# Minibinder mutations against an ArnR1-like winged helix-turn-helix protein

The target is the ArnR1-like winged helix-turn-helix domain-containing protein from Nitrosopumilus sp.

Target sequence: MANPSFERKGVVKIADNLLIKLFEETKGDECESIKIDDIYSRSIISSNSKDETGLKNNVIQHLNELGDITINPKRTEISITPEGISHYKILKRIREEVK

Starting binder sequence: MSEKEKRFFKRVGQILNLTLEQESDPDKIIKKVADAAESMLEDYKSLSPEEKEEIRKLTKILLERVATMLRQAPPEERKDKAEDLVEAFISQ

Backbone model:
Amino acid sequence: MANPSFERKGVVKIADNLLIKLFEETKGDECESIKIDDIYSRSIISSNSKDETGLKNNVIQHLNELGDITINPKRTEISITPEGISHYKILKRIREEVK
Amino acid sequence: MSEKEKRFFKRVGQILNLTLEQESDPDKIIKKVADAAESMLEDYKSLSPEEKEEIRKLTKILLERVATMLRQAPPEERKDKAEDLVEAFISQ
């Protein structure tokens, strides 16, 4: 088993990137949904097929537990929530404000 | 602590960790995190005024603990100790 703290930090980074991408692709429209597999693949540079499903599920679970996204009943699509929009705005300012 | 409060403070913890990557002055770190927390709380439409006021009181307590840690800990230990503080805070 990998170090849980280290795994959580990696999951958090990917989740933050996915939240930012989700906002950008939906333009903050809470009614727009995106296929998980599509947006996840665009939110990372590379994937390891052995960990792909597990890591993706952890990232989506993280965002869901925070209340940043809504997952459809089939668990194939996500949309951003009002809380997710608020979280996005802060993340974007902190991470990319200085250029 | 309610699930709504736990979610809020998990977000605050992530903001704190990101802020620590950009800022080294404890007073500036606390102000940035406090301002971000209030901005998020203002957007939380699902919370009553009473729930928001309780979260403001808890945020003040958490940030006082973070400020104390920032003054005491070596800078390289700050992110790990911040994570521990937030986790302990949520678990109480």

Every structure and binding outcome here comes from prediction rather than measurement.

## 1. K10E, D43E, E83I

In the starting binder, K10 on helix 1 rests against target L66, D43 on helix 2 hydrogen-bonds to target S86, and E83 on helix 4 forms a salt bridge with target R8. The triple mutant is a far poorer predicted binder, so the start remains the running best. The model cannot place it reliably, and no single mutation can be blamed.

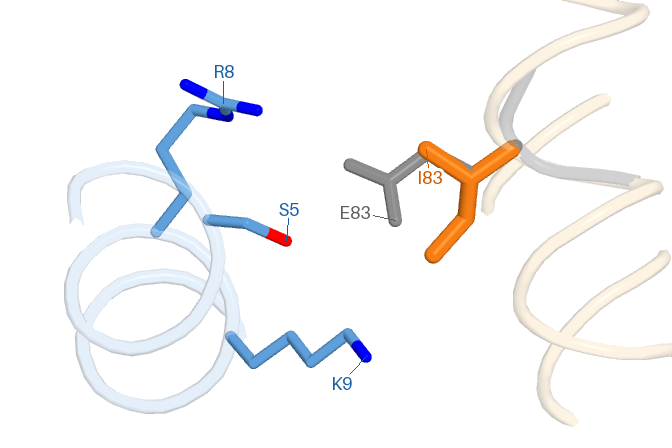
E83I overlaid on the starting pose near target S5, R8 and K9, with the old side chain gray, the new one orange and target residues blue. Throughout, dashed lines are the polar contacts of just the one model drawn; only those that persist from model to model count as bonds in the text.

## 2. R7N

Binder R7, on helix 1, lies against target L66. With asparagine there, the design underperforms badly in silico and is dropped. No dependable pose emerges; the short amide may lose nonpolar contact that this version of the interface relies on.

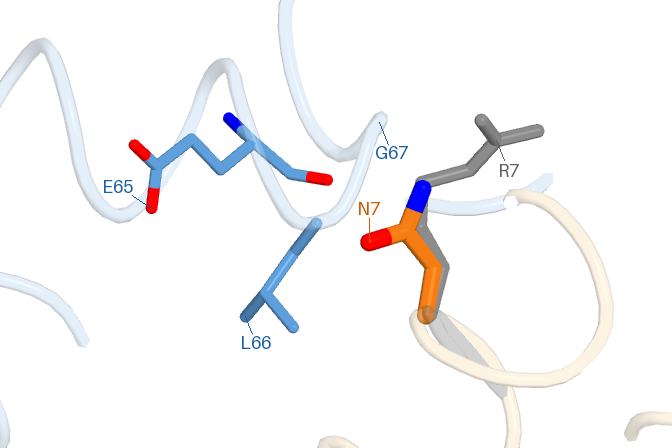
R7N overlaid on the starting pose, beside target E65, L66 and G67.

## 3. Y44E

Y44 sits in the binder loop after helix 2, touching target E83. The glutamate mutant is a far better predicted binder and becomes the running best.

E44 still touches target E83, bringing like charges together. Binder M40 gains contact with target S86, binder Q14 trades its hydrogen bond to target H62 for packing, and binder R11 loses its salt bridge to target D68. These contacts do not explain so large a gain.

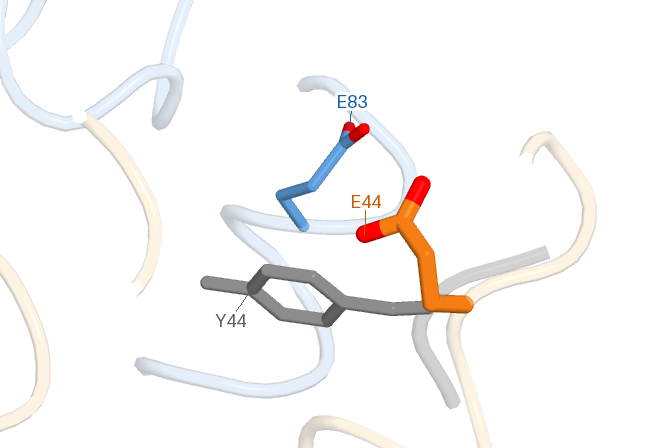
Y44E next to target E83.

## 4. K10G, L18A

On binder helix 1, K10 contacts target L66 and L18 contacts target I94. Shortening both gives a poorer predicted binder, which is not kept. G10 only grazes L66 and A18 still meets I94, while binder I15 picks up target H87 and L91. Less buried nonpolar surface could account for the decline, but either mutation may be responsible.

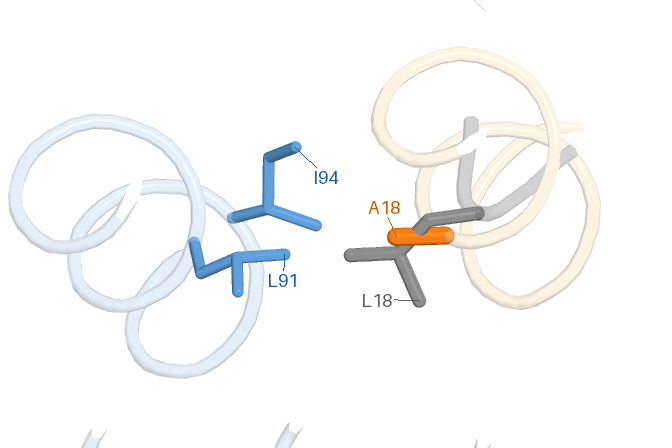
L18A with target L91 and I94.

## 5. S46A

Binder loop residue S46 has no consistent contact with the target. The mutant performs about like the running best in silico, and serine stays. Alanine makes no lasting contact either, which probably explains why removing the hydroxyl matters so little.

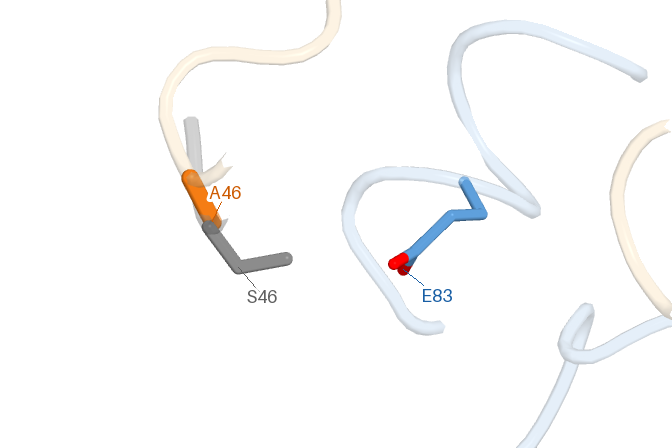
S46A shown with target E83.

## 6. R7H

In the running best, binder R7 lies along target E65 and L66. Histidine makes this a much poorer predicted binder, and the mutant is set aside. Its placement is uncertain. As with asparagine, a shorter, largely neutral side chain seems unable to replace arginine while the rest of the interface stays as it is.

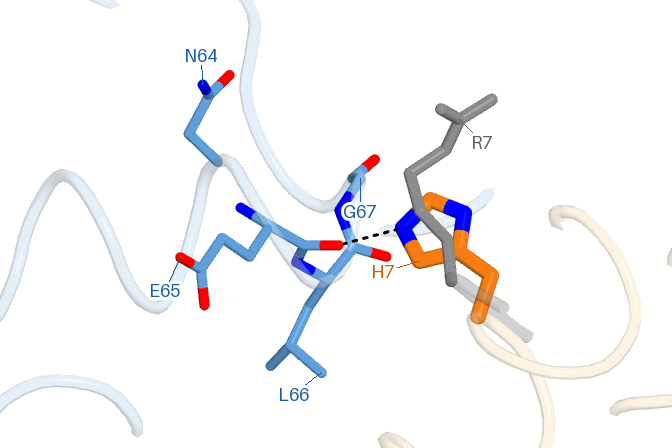
R7H beside target N64, E65, L66 and G67.

## 7. E23T, A36F

Binder E23 is a loop residue with no regular target partner, whereas A36 on helix 2 sits against target I90. The pair underperforms the running best by a wide margin in silico and is discarded. There is no trustworthy pose to inspect. Position 36 is the likelier cause because it faces the target, though this mutant alone cannot show that.

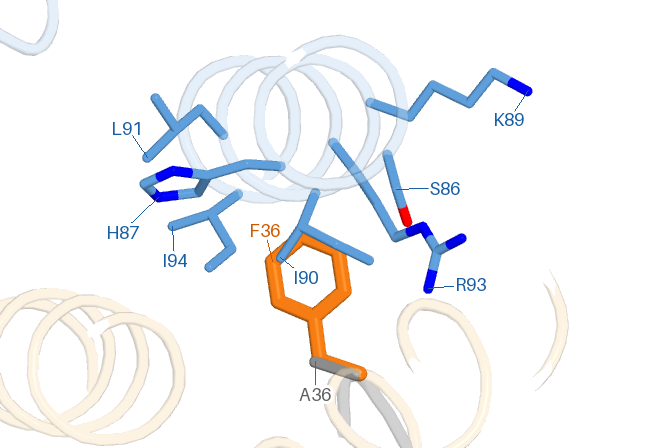
A36F overlaid on the running best's pose, among target residues including H87, I90, R93 and I94.

## 8. A36F

Here only binder A36, the neighbor of target I90, changes. The result is a far poorer predicted binder, so alanine is retained. Phenylalanine by itself is enough to leave the pose unresolved, probably because its ring cannot fit where a methyl group meets the target helix.

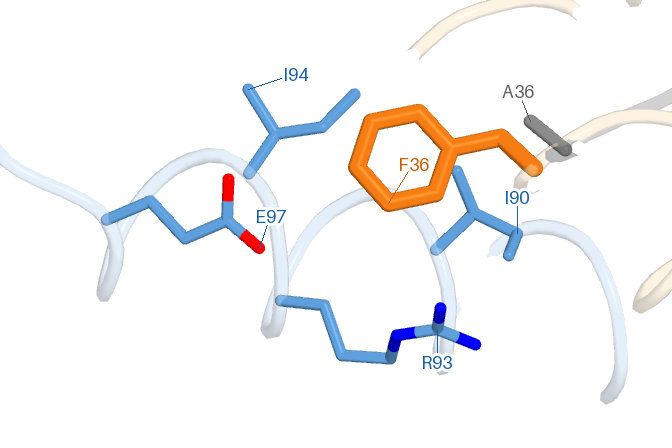
A36F with target I90, R93, I94 and E97.

## 9. R7H, Q14S, S39E

Binder R7 contacts target E65 and L66, and binder Q14 contacts target H62 and L66. On helix 2, S39 just brushes target S86 and I90. This mutant outperforms the running best in silico, and all three mutations are carried forward with Y44E.

H7 keeps arginine's partners and adds target G67, S14 hydrogen-bonds to target H87, and E39 lies on target I90 while forming a salt bridge with R93. Binder K10 gains a salt bridge to target E65 and binder I15 reaches H87, though binder M40 leaves S86. Since R7H alone is strongly unfavorable, the new polar contacts at 14 or 39 plausibly make arginine dispensable; their separate effects are unknown.

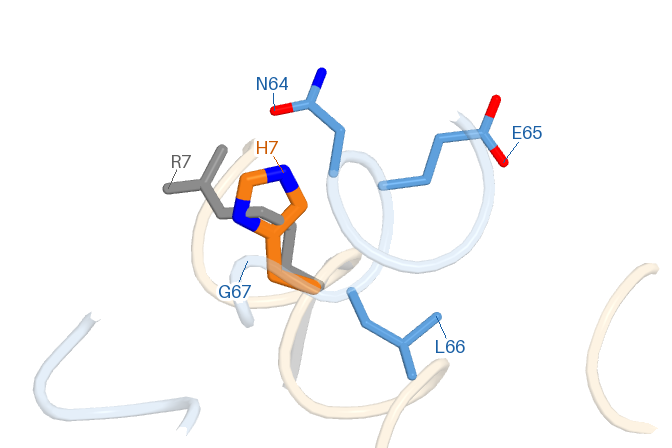
R7H shown against target N64, E65, L66 and G67.

## 10. I15W, E83A

Binder I15, on helix 1, nestles among target H87, I90 and L91, and binder E83 pairs with target R8. Predicted binding is far poorer after the double mutation, and the running best stands. The model settles on no clear arrangement. Tryptophan may crowd the site and alanine cannot keep the salt bridge, so either could contribute.

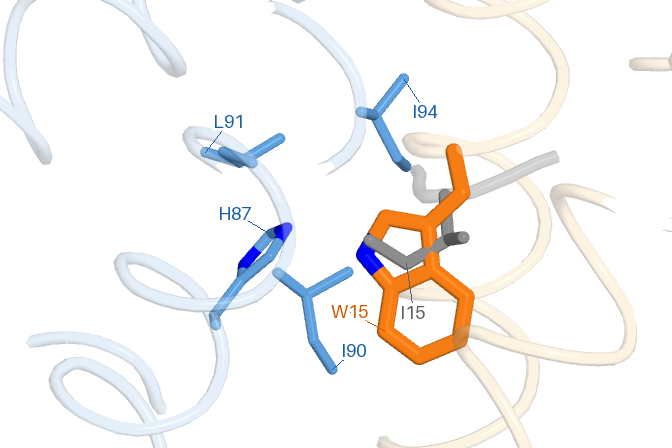
I15W among target H87, I90, L91 and I94.

## 11. E39D

Binder E39 touches target I90 and pairs with target R93. Aspartate leaves predicted binding essentially unchanged and is not adopted. The shorter D39 keeps the salt bridge but loses the I90 contact, suggesting that charge matters more here than side-chain length.

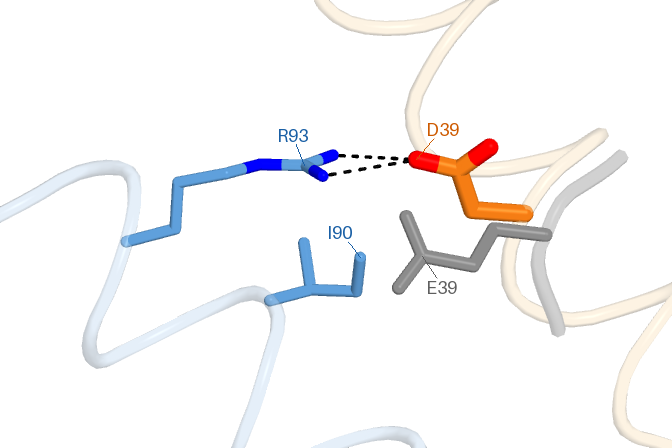
E39D with target I90 and R93.

## 12. M40T, D43T

Along binder helix 2, M40 leans on target I90 and D43 hydrogen-bonds to target S86. With threonine at both, the mutant heavily underperforms in silico and is not kept. It has no reliable pose. Threonine lacks methionine's reach and aspartate's charge, and its branching suits helices poorly, so several explanations remain open.

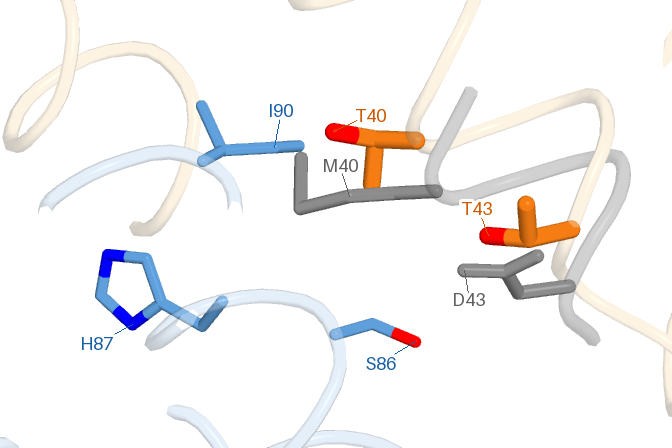
M40T and D43T with target S86, H87 and I90.

## 13. I15Y

This single mutation replaces binder I15, which contacts target H87, I90 and L91. Tyrosine yields a much poorer predicted binder, and isoleucine stays. The complex is too uncertain to read contacts from. A snug, mostly nonpolar site that excludes large aromatic rings would fit both this result and the mutant containing I15W.

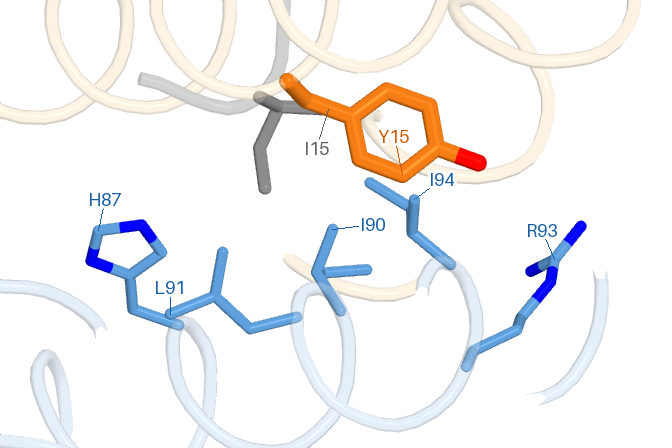
I15Y among target H87, I90, L91, R93 and I94.

## 14. R11H, Q22V, E44D

On binder helix 1, R11 hydrogen-bonds to the backbone of target L66 and touches target E83 and H87. Binder Q22 hydrogen-bonds to the backbone of target I94 and touches V98, while binder E44 lies near target E83. In silico, the mutant greatly underperforms the running best, which is retained.

H11 still meets target L66 and H87 and hydrogen-bonds to D68, V22 keeps only V98, and D44 has no stable partner. Binder H7, I15 and D43 also lose packing contacts. Losing the hydrogen bonds to the target backbone, which may pin helix 1 in place, is a likely cause, although no mutation is tested separately.

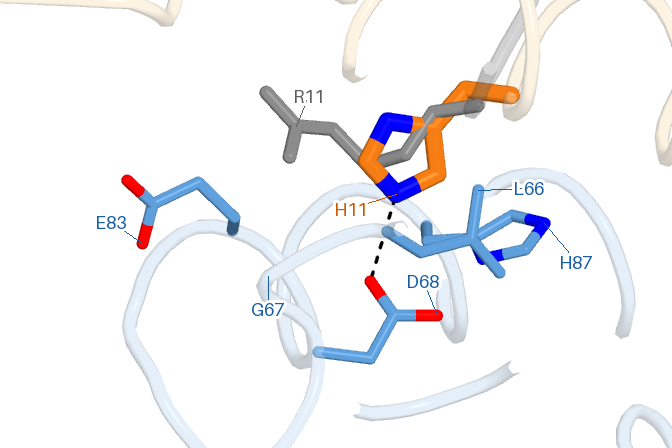
R11H with target L66, G67, D68, E83 and H87.

## 15. K10G, E83L

Binder K10 forms a salt bridge with target E65 and touches L66; binder E83 forms one with target R8. Removing both charges produces a better predicted binder, the new running best.

G10 hardly reaches L66, but L83 spreads across target R8, K9 and V12. Binder D84 now supplies the salt bridge to R8, and binder N17 and D80 gain packing against V12 and K9, respectively. Leucine probably suits the valine and the nonpolar stems of the basic residues, though its effect is not separated from that of K10G. The earlier E83I and E83A came with other interface mutations, so they do not show that position 83 needs an acid.

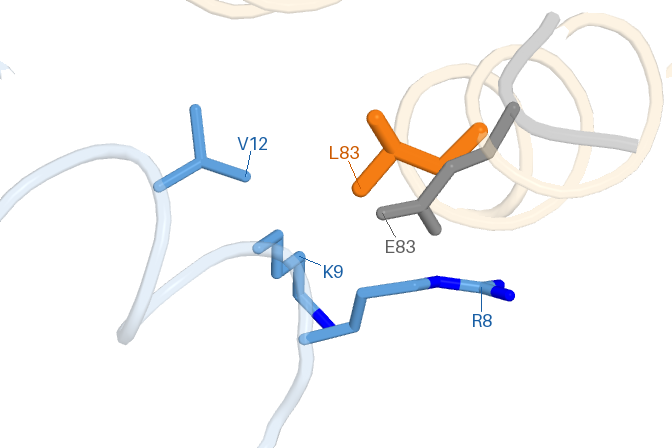
E83L with target R8, K9 and V12.

## 16. H7S

Binder H7 contacts target E65, L66 and G67. The serine mutant roughly matches the running best in silico, so histidine is kept. S7 still touches L66 and hydrogen-bonds to the E65 backbone, which may offset the lost ring contacts.

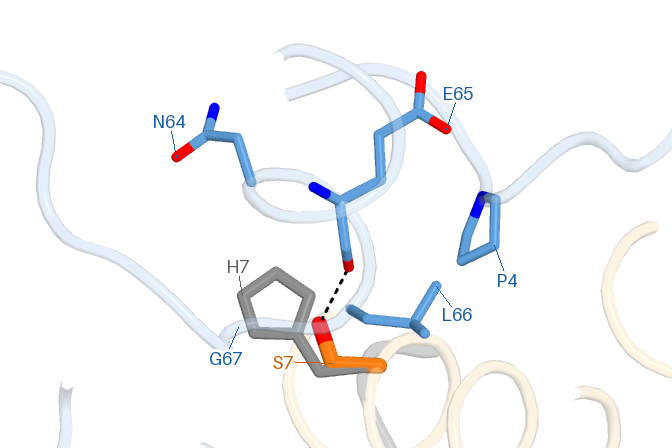
H7S with target P4, N64, E65, L66 and G67.

## The best design

The overall best is mutant 15, a far better predicted binder than the start, with a confidently modelled interface. It carries R7H, K10G, Q14S, S39E, Y44E and E83L.

Final sequence: MSEKEKHFFGRVGSILNLTLEQESDPDKIIKKVADAAEEMLEDEKSLSPEEKEEIRKLTKILLERVATMLRQAPPEERKDKALDLVEAFISQ

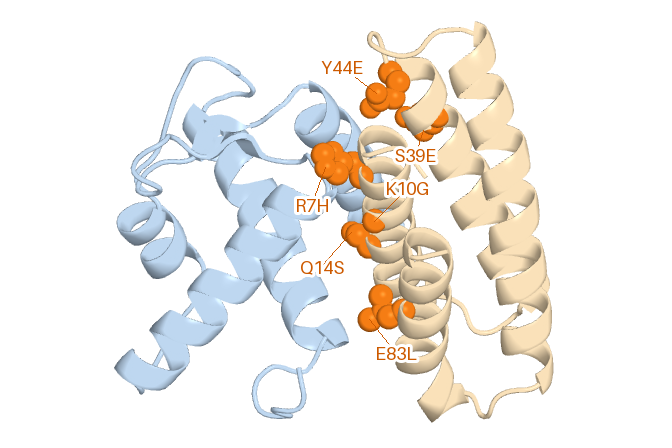
The whole final complex, with the target pale blue, the binder pale orange and side chains that differ from the start as orange spheres.

## What this target wants from a binder

Against target I90, L91 and I94, the predictions favor closely fitting nonpolar side chains: binder I15, L18, M40 and a small A36. Around that patch, they favor keeping R11 and Q22, long donors that reach the target backbone. The best design also offers S14 to target D16 and H87, D43 to target S86, and an acid at 39 to target R93, where glutamate and aspartate perform alike.

At target R8, K9, V12 and K13, the favored arrangement is binder L83 supported by acids: D84 and E87 pair with R8, D80 with K9, and E21 with K13. Glutamate is strongly preferred to tyrosine at binder position 44, for reasons the contacts leave unclear.

The predictions argue against large aromatics at binder positions 15 and 36, and against the combined replacements at 40 and 43 or at 11, 22 and 44. Position 7 depends on context: shorter side chains are tolerated only in the designs that also carry S14 and E39.